# Mutating a minibinder against a winged helix-turn-helix protein

The target, a winged helix-turn-helix domain-containing protein from Halobacteria (possibly one domain of it): MTATQTDIHLSPTDEAILDEIDAHGRATTTLIARVIDKNEQHVRDRVKRLVEHGVLMTVAPHLYDRPEAARDYLPADEFDD

The starting binder, 93 residues long: PSLEEIKKILKRKIFSAFSGRGSAARLKAVKKEVEKYLPPELRAEGEKAFENGINLLENAPPSPEVDIQANDAAVKIIEIVEKAVDILKALQN

Folding the sequences together gives this model.
Amino acid sequence: MTATQTDIHLSPTDEAILDEIDAHGRATTTLIARVIDKNEQHVRDRVKRLVEHGVLMTVAPHLYDRPEAARDYLPADEFDD
Amino acid sequence: PSLEEIKKILKRKIFSAFSGRGSAARLKAVKKEVEKYLPPELRAEGEKAFENGINLLENAPPSPEVDIQANDAAVKIIEIVEKAVDILKALQN
């Protein structure tokens, strides 16, 4: 069991955010919020929690992706693991 | 499909065209679809926004900085689609 599943619940907004990233790859919270028709601050708050729990990671300022996908995008020394 | 549904479809196509799975060719195809819905007052703004996005995707190798620029370009085109749909909804009334 991963700590990410135990430490947060995935709201419908969380699932929509993850679905968009899974379908299209890395994105800013501004673009995601516009596409899923949700308040941008709400999306930023949800993404912050997803990052804190290891579900997403920051790949550049304001740009987010799944950790597994980010390894192909960033140099290996950007990951502690 | 309703204008609201068309808006949602177009917004996701724009996102996809600028994403890591997208391309300038995809964005050119999306431009043709969006043009069907652009009122005259938005055509110049739309042409400029798509030209900027297409040039970015054709000329810049992938990087985090380019991806941020691509996301910004996508947001601008999405804003134009939102405006276009608002105008079209007003004309339906």

The site includes the target's helical residues E20, H24, L31, R34 and V35, and its loop residues R26, A27, T28, D37 and Y73. The binder meets it with helices 1 and 4 and nearby loops. Each variant mutates the best binder design so far and is compared with it. All structures and outcomes here come from computational prediction and are untested by experiment.

## E to Y at position 82

What happens when tyrosine replaces this glutamate in helix 4?

Prediction: The mutation is computed to be unfavorable, so the starting design stays. E82 forms a salt bridge with the target's R34, although it also lies near the negatively charged D37. Y82 instead hydrogen-bonds to the target's D37 and R34 backbone, which apparently does not make up for the lost charge pair.

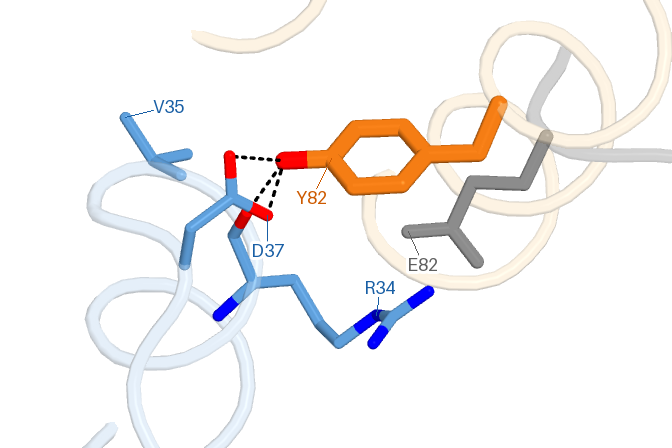
E to Y at position 82 beside target R34, V35 and D37, with the old side chain gray, the new one orange and target residues blue. Dashes in these pictures mark polar contacts in a single prediction; some don't hold up in repeat predictions, and the text doesn't count them.

## E to D at position 79

How does a shorter acid fare at this helix 4 position?

Prediction: The modelled interaction gets stronger, and D79 is carried forward. Aspartate keeps the salt bridge to the target's R34 but gives up glutamate's packing against it. The binder's I78 now rests against that arginine, suggesting that the shorter acid leaves room for a hydrophobic neighbor.

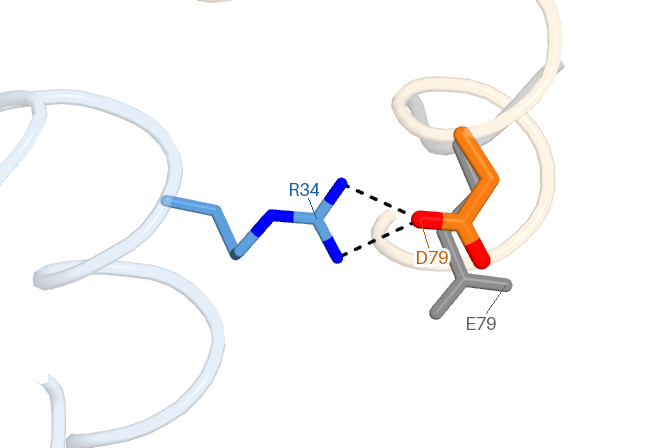
E to D at position 79, with target R34.

## R to Y at position 21

What does an aromatic ring do in the loop after helix 1?

Prediction: The outcome is essentially unchanged, and R21 stays. In the best design so far, this arginine only grazes the target's D22, A23 and H24. Tyrosine makes no lasting contact, so little seems to be lost or gained.

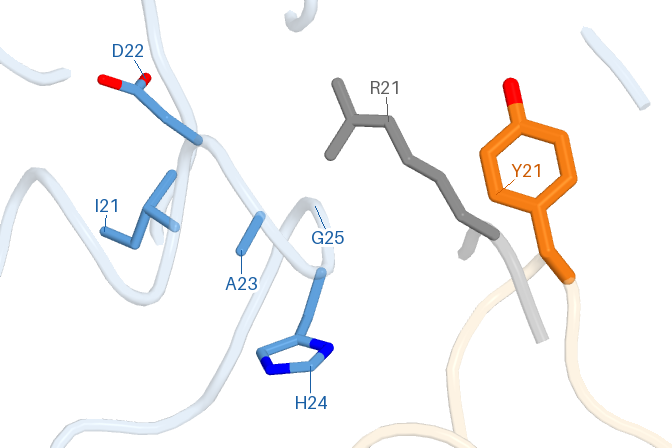
R to Y at position 21, with target residues I21 through G25.

## N to F at position 71

How does a large hydrophobic side chain compare with this helix 4 asparagine?

Prediction: The variant comes out behind and is dropped. N71 nestles against the target's A27, T28 and L31 and hydrogen-bonds to both the backbone and side chain of T28. Phenylalanine reaches further, to the target's R26 and L63, but cannot form those bonds, which probably matter more than the added surface.

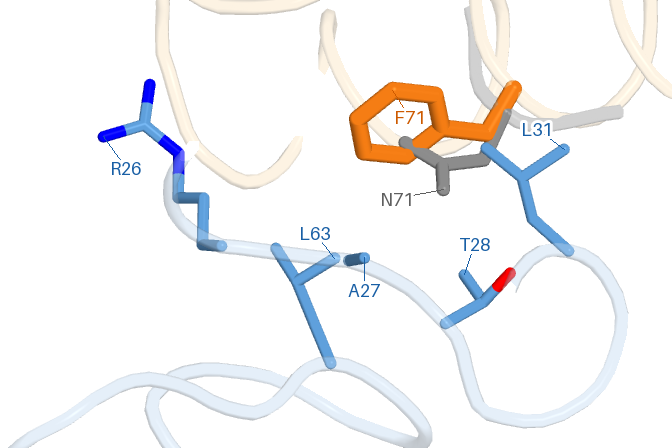
N to F at position 71, with target R26, A27, T28, L31 and L63.

## R to N at position 21

What about a small, neutral polar residue in the loop after helix 1?

Prediction: The modelled interaction stays about level, and R21 remains. Like tyrosine, asparagine loses the faint contact with the target's D22, A23 and H24 and finds no replacement. The side chain here appears to contribute little at this stage.

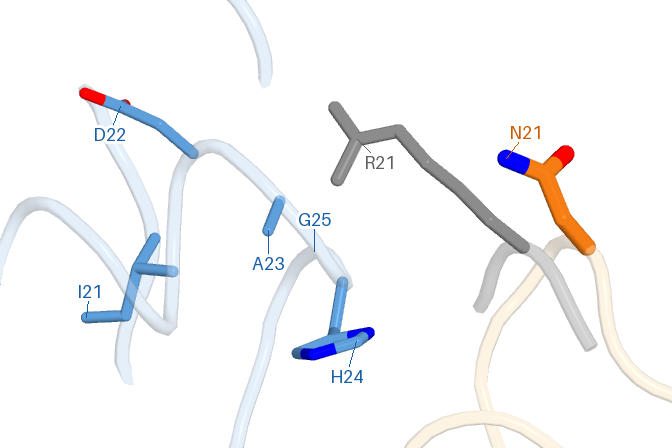
R to N at position 21, with target residues I21 through G25.

## F to L at position 15, P to D at position 64

What follows from a leucine in helix 1 together with an aspartate in helix 4?

Prediction: The pair is predicted to impair binding and is not kept. F15 touches the target's E20, H24, A27, L31 and V35, whereas the smaller leucine misses E20 and A27. D64 trades proline's contact with target Y73 for packing against A60 and a salt bridge to R26. The binder's N71 also loses its bond to the target's T28 side chain. Neither mutation can be blamed alone.

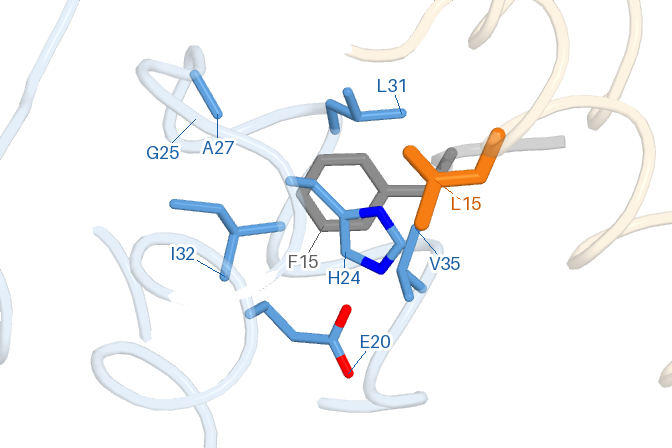
F to L at position 15, with target residues including E20, H24, A27, L31 and V35.

## K to V at position 11

What is the effect of a short, branched hydrophobe in place of this helix 1 lysine?

Prediction: The modelled interaction gets weaker, so K11 stays. Lysine forms a salt bridge with the target's D37 and a hydrogen bond to the R34 backbone. Valine offers only nonpolar contact with target V35, and losing the charged amino group is the likely cost.

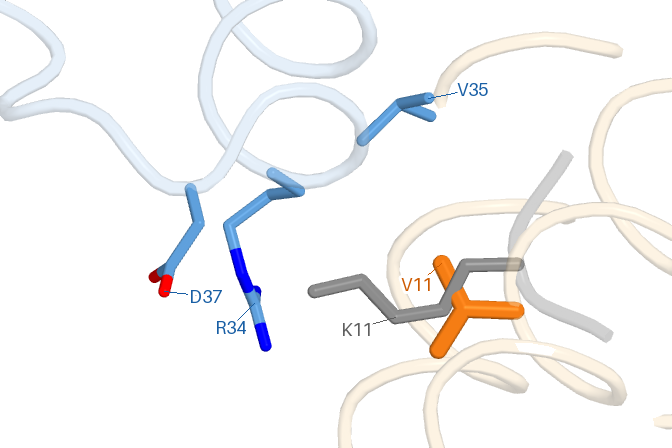
K to V at position 11, with target R34, V35 and D37.

## S to M at position 63, E to D at position 82

How does methionine just before helix 4 combine with a shorter acid within it?

Prediction: This variant falls behind and is set aside. The backbone of S63 hydrogen-bonds to the target's Y73, while M63 has no stable contact. D82 loses the salt bridge to target R34 yet remains near the like-charged D37, and the binder's I78 leaves R34. Either mutation could be responsible.

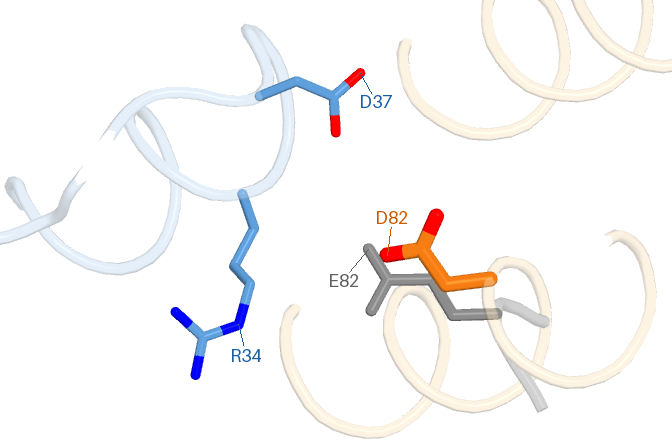
E to D at position 82, with target R34 and D37.

## F to L at position 15, P to M at position 64

What if the helix 1 leucine is paired with methionine in helix 4?

Prediction: The combination is computed to be strongly unfavorable and is discarded. L15 again misses the target's E20 and A27. M64 keeps proline's contact with target Y73 and adds V59 and A60, so the contacts do not readily explain the size of the drop. Proline's rigidity may help near the start of the helix, but neither mutation is tested alone.

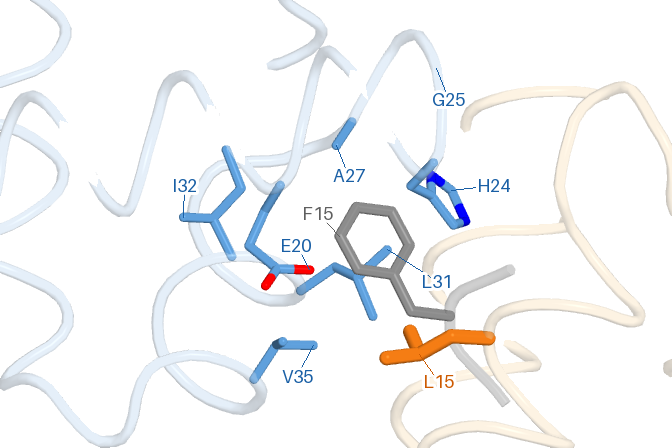
F to L at position 15, with target residues including E20, H24, A27, L31 and V35.

## F to M at position 15, D to W at position 67

What comes of methionine in helix 1 alongside tryptophan in helix 4?

Prediction: The variant comes out ahead, and both mutations are carried forward. M15 touches the target's H24, L31 and V35, losing E20 and A27 as leucine does. W67 gives up aspartate's salt bridge to target R26 and hydrogen bond to Y73, but lies against both and reaches L63. The binder's I68 also meets target P61. Broader nonpolar contact may explain the gain, though the two mutations' shares are unknown.

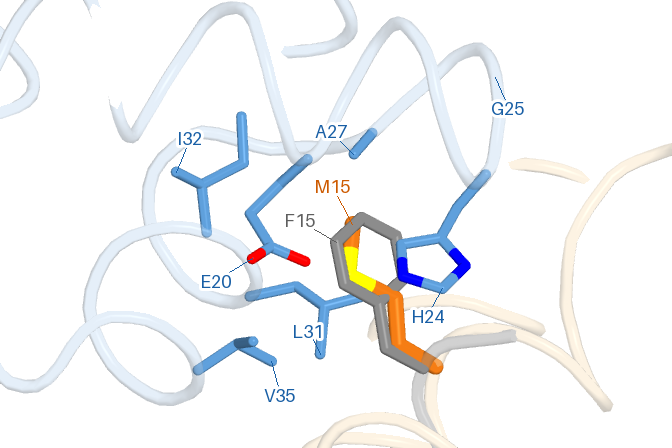
F to M at position 15, with target residues including E20, H24, A27, L31 and V35.

## F to L at position 18

What does replacing this helix 1 ring with leucine do?

Prediction: The mutation is predicted to improve binding, and L18 joins the best design so far. Neither residue holds a contact with the target, so the effect is presumably indirect. Nearby binder residues gain contacts: S16 touches the target's H24, G20 forms a backbone-to-backbone hydrogen bond with it, and R21 bonds to the target's D22 backbone. Leucine may let the loop settle closer.

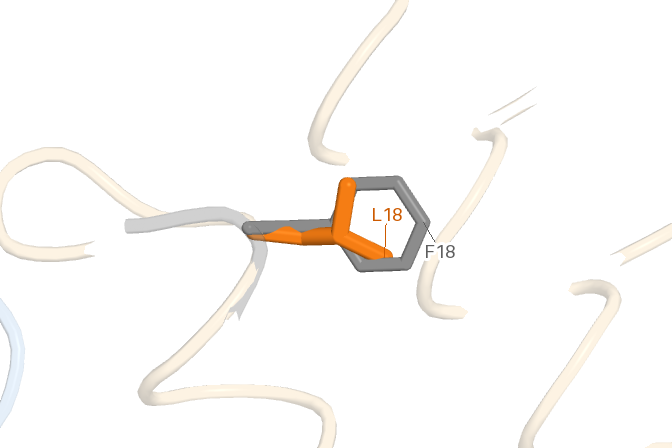
F to L at position 18, with no target residue near enough to be drawn.

## V to T at position 75

How does a polar residue of similar shape fare here in helix 4?

Prediction: The change is computed to be roughly neutral, and V75 stays. Valine sits against the target's T30 and L31, while threonine only brushes these and R34. Keeping the branched shape may be enough to offset the looser contact.

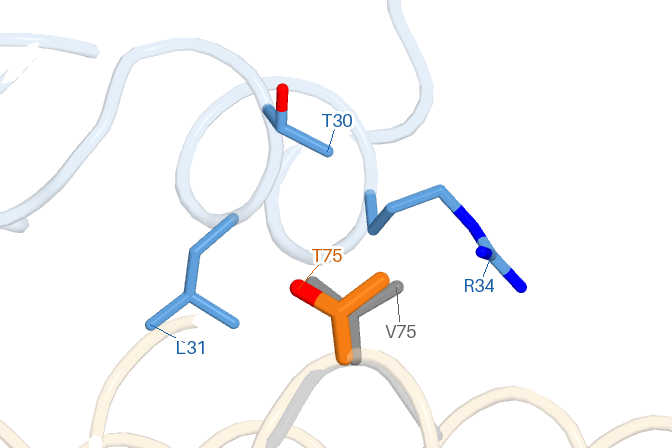
V to T at position 75, with target T30, L31 and R34.

## S to G at position 16, I to A at position 78

What happens when side chains in helices 1 and 4 shrink together?

Prediction: The modelled interaction gets much weaker, and both mutations are dropped. G16 retains only a trace of serine's contact with the target's H24, and A78 loses isoleucine's hold on R34. The binder's S19 hydrogen bond to H24 and E82 salt bridge to R34 also disappear. Both regions seem to loosen, but the mutations' effects cannot be separated.

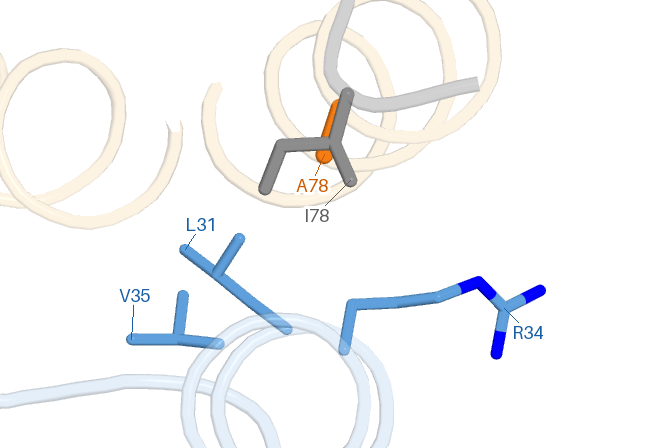
I to A at position 78, with target L31, R34 and V35.

## V to A at position 75

What does trimming this helix 4 valine to a methyl group do?

Prediction: The variant lands far behind, so V75 is retained. Alanine leaves the target's T30 and L31 and touches R34 instead, while the binder's E82 loses its salt bridge to R34. Since threonine is tolerated, this position probably needs bulk more than strict hydrophobicity.

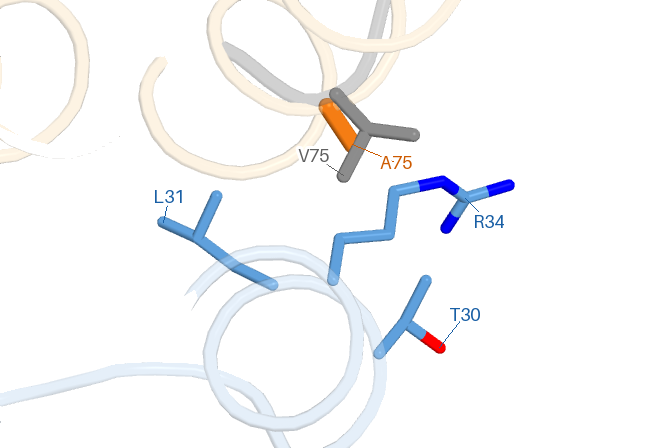
V to A at position 75, with target T30, L31 and R34.

## N to M at position 71, D to E at position 79

How does helix 4 respond to a methionine and a return to glutamate?

Prediction: Together they are predicted to impair binding severely, and neither is kept. M71 adds contact with the target's L63 but, like phenylalanine, forfeits the hydrogen bonds to T28. E79 keeps the salt bridge to target R34 and leans on it again. The binder shifts on the target, and its S16 and S19 lose contacts with H24. Earlier variants suggest that both mutations could contribute.

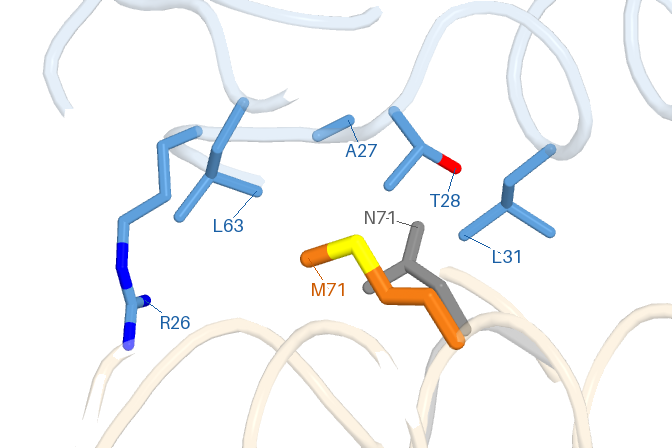
N to M at position 71, with target R26, A27, T28, L31 and L63.

## K to W at position 11

What does a bulky aromatic residue do at this helix 1 position?

Prediction: The result is computed to be unfavorable, and K11 remains. Tryptophan lies against the target's R34 but loses lysine's hydrogen bond to that backbone and its salt bridge to D37. As with valine, nonpolar contact seems a poor substitute for charge.

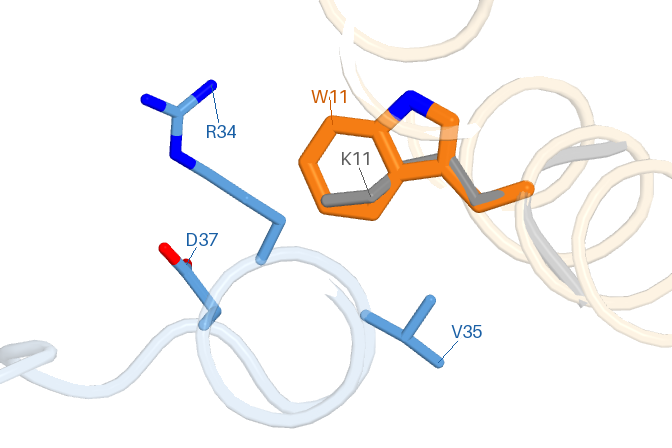
K to W at position 11, with target R34, V35 and D37.

## S to Q at position 19

How does a longer polar side chain fare in the loop after helix 1?

Prediction: The modelled interaction weakens, so S19 stays. Serine touches the target's H24 and hydrogen-bonds to its backbone. Glutamine still touches H24 and reaches L31, but bonds to the target's R26 backbone instead. The binder's R21 loses its contacts with H24, suggesting that the longer side chain displaces the loop.

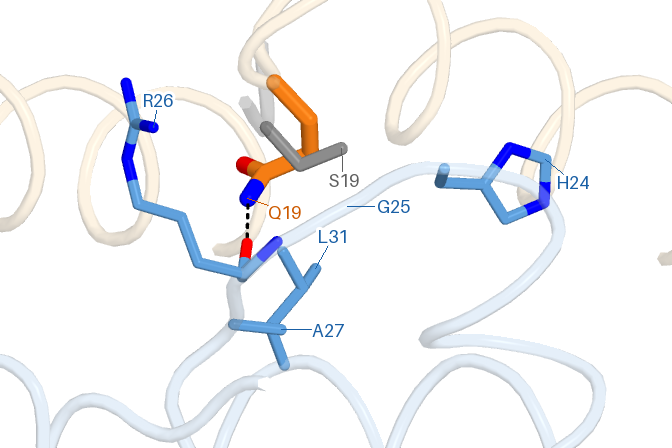
S to Q at position 19, with target H24, G25, R26, A27 and L31.

## The best design and what this target wants

The best design overall: PSLEEIKKILKRKIMSALSGRGSAARLKAVKKEVEKYLPPELRAEGEKAFENGINLLENAPPSPEVWIQANDAAVKIIDIVEKAVDILKALQN

It carries F to M at position 15, F to L at position 18, D to W at position 67 and E to D at position 79. It comes out far ahead of the start in the prediction, with a confidently modelled interface.

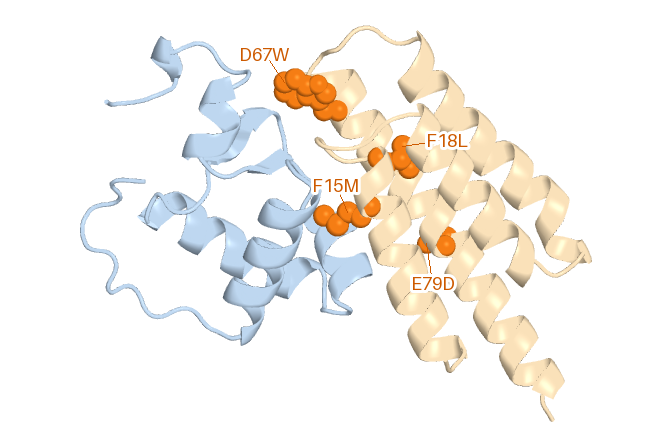
The whole final complex, with the target pale blue, the binder pale orange and side chains that differ from the start as orange spheres.

The predictions favor nonpolar cover for the target's L31, supplied by the binder's M15, A74 and V75, with at least valine's or threonine's bulk at position 75. They also favor W67 against the target's R26, L63 and Y73, although it is tested only together with M15.

Around that patch, the predictions favor precisely placed polar groups. The binder's K11 pairs with the target's D37, and N71 hydrogen-bonds to T28. The target's R34 is best served by a short acid at position 79, a longer one at 82 and probably the packing of I78. Its H24 suits a small polar S19, with L18 apparently helping to position the loop.

The changes to avoid, by these predictions, are hydrophobic replacements at positions 11 and 71, loss of the salt bridge at 82, alanine at 75 and glutamine at 19. Touching more of this target is often computed to be a poor trade when it costs an existing hydrogen bond or salt bridge at these positions.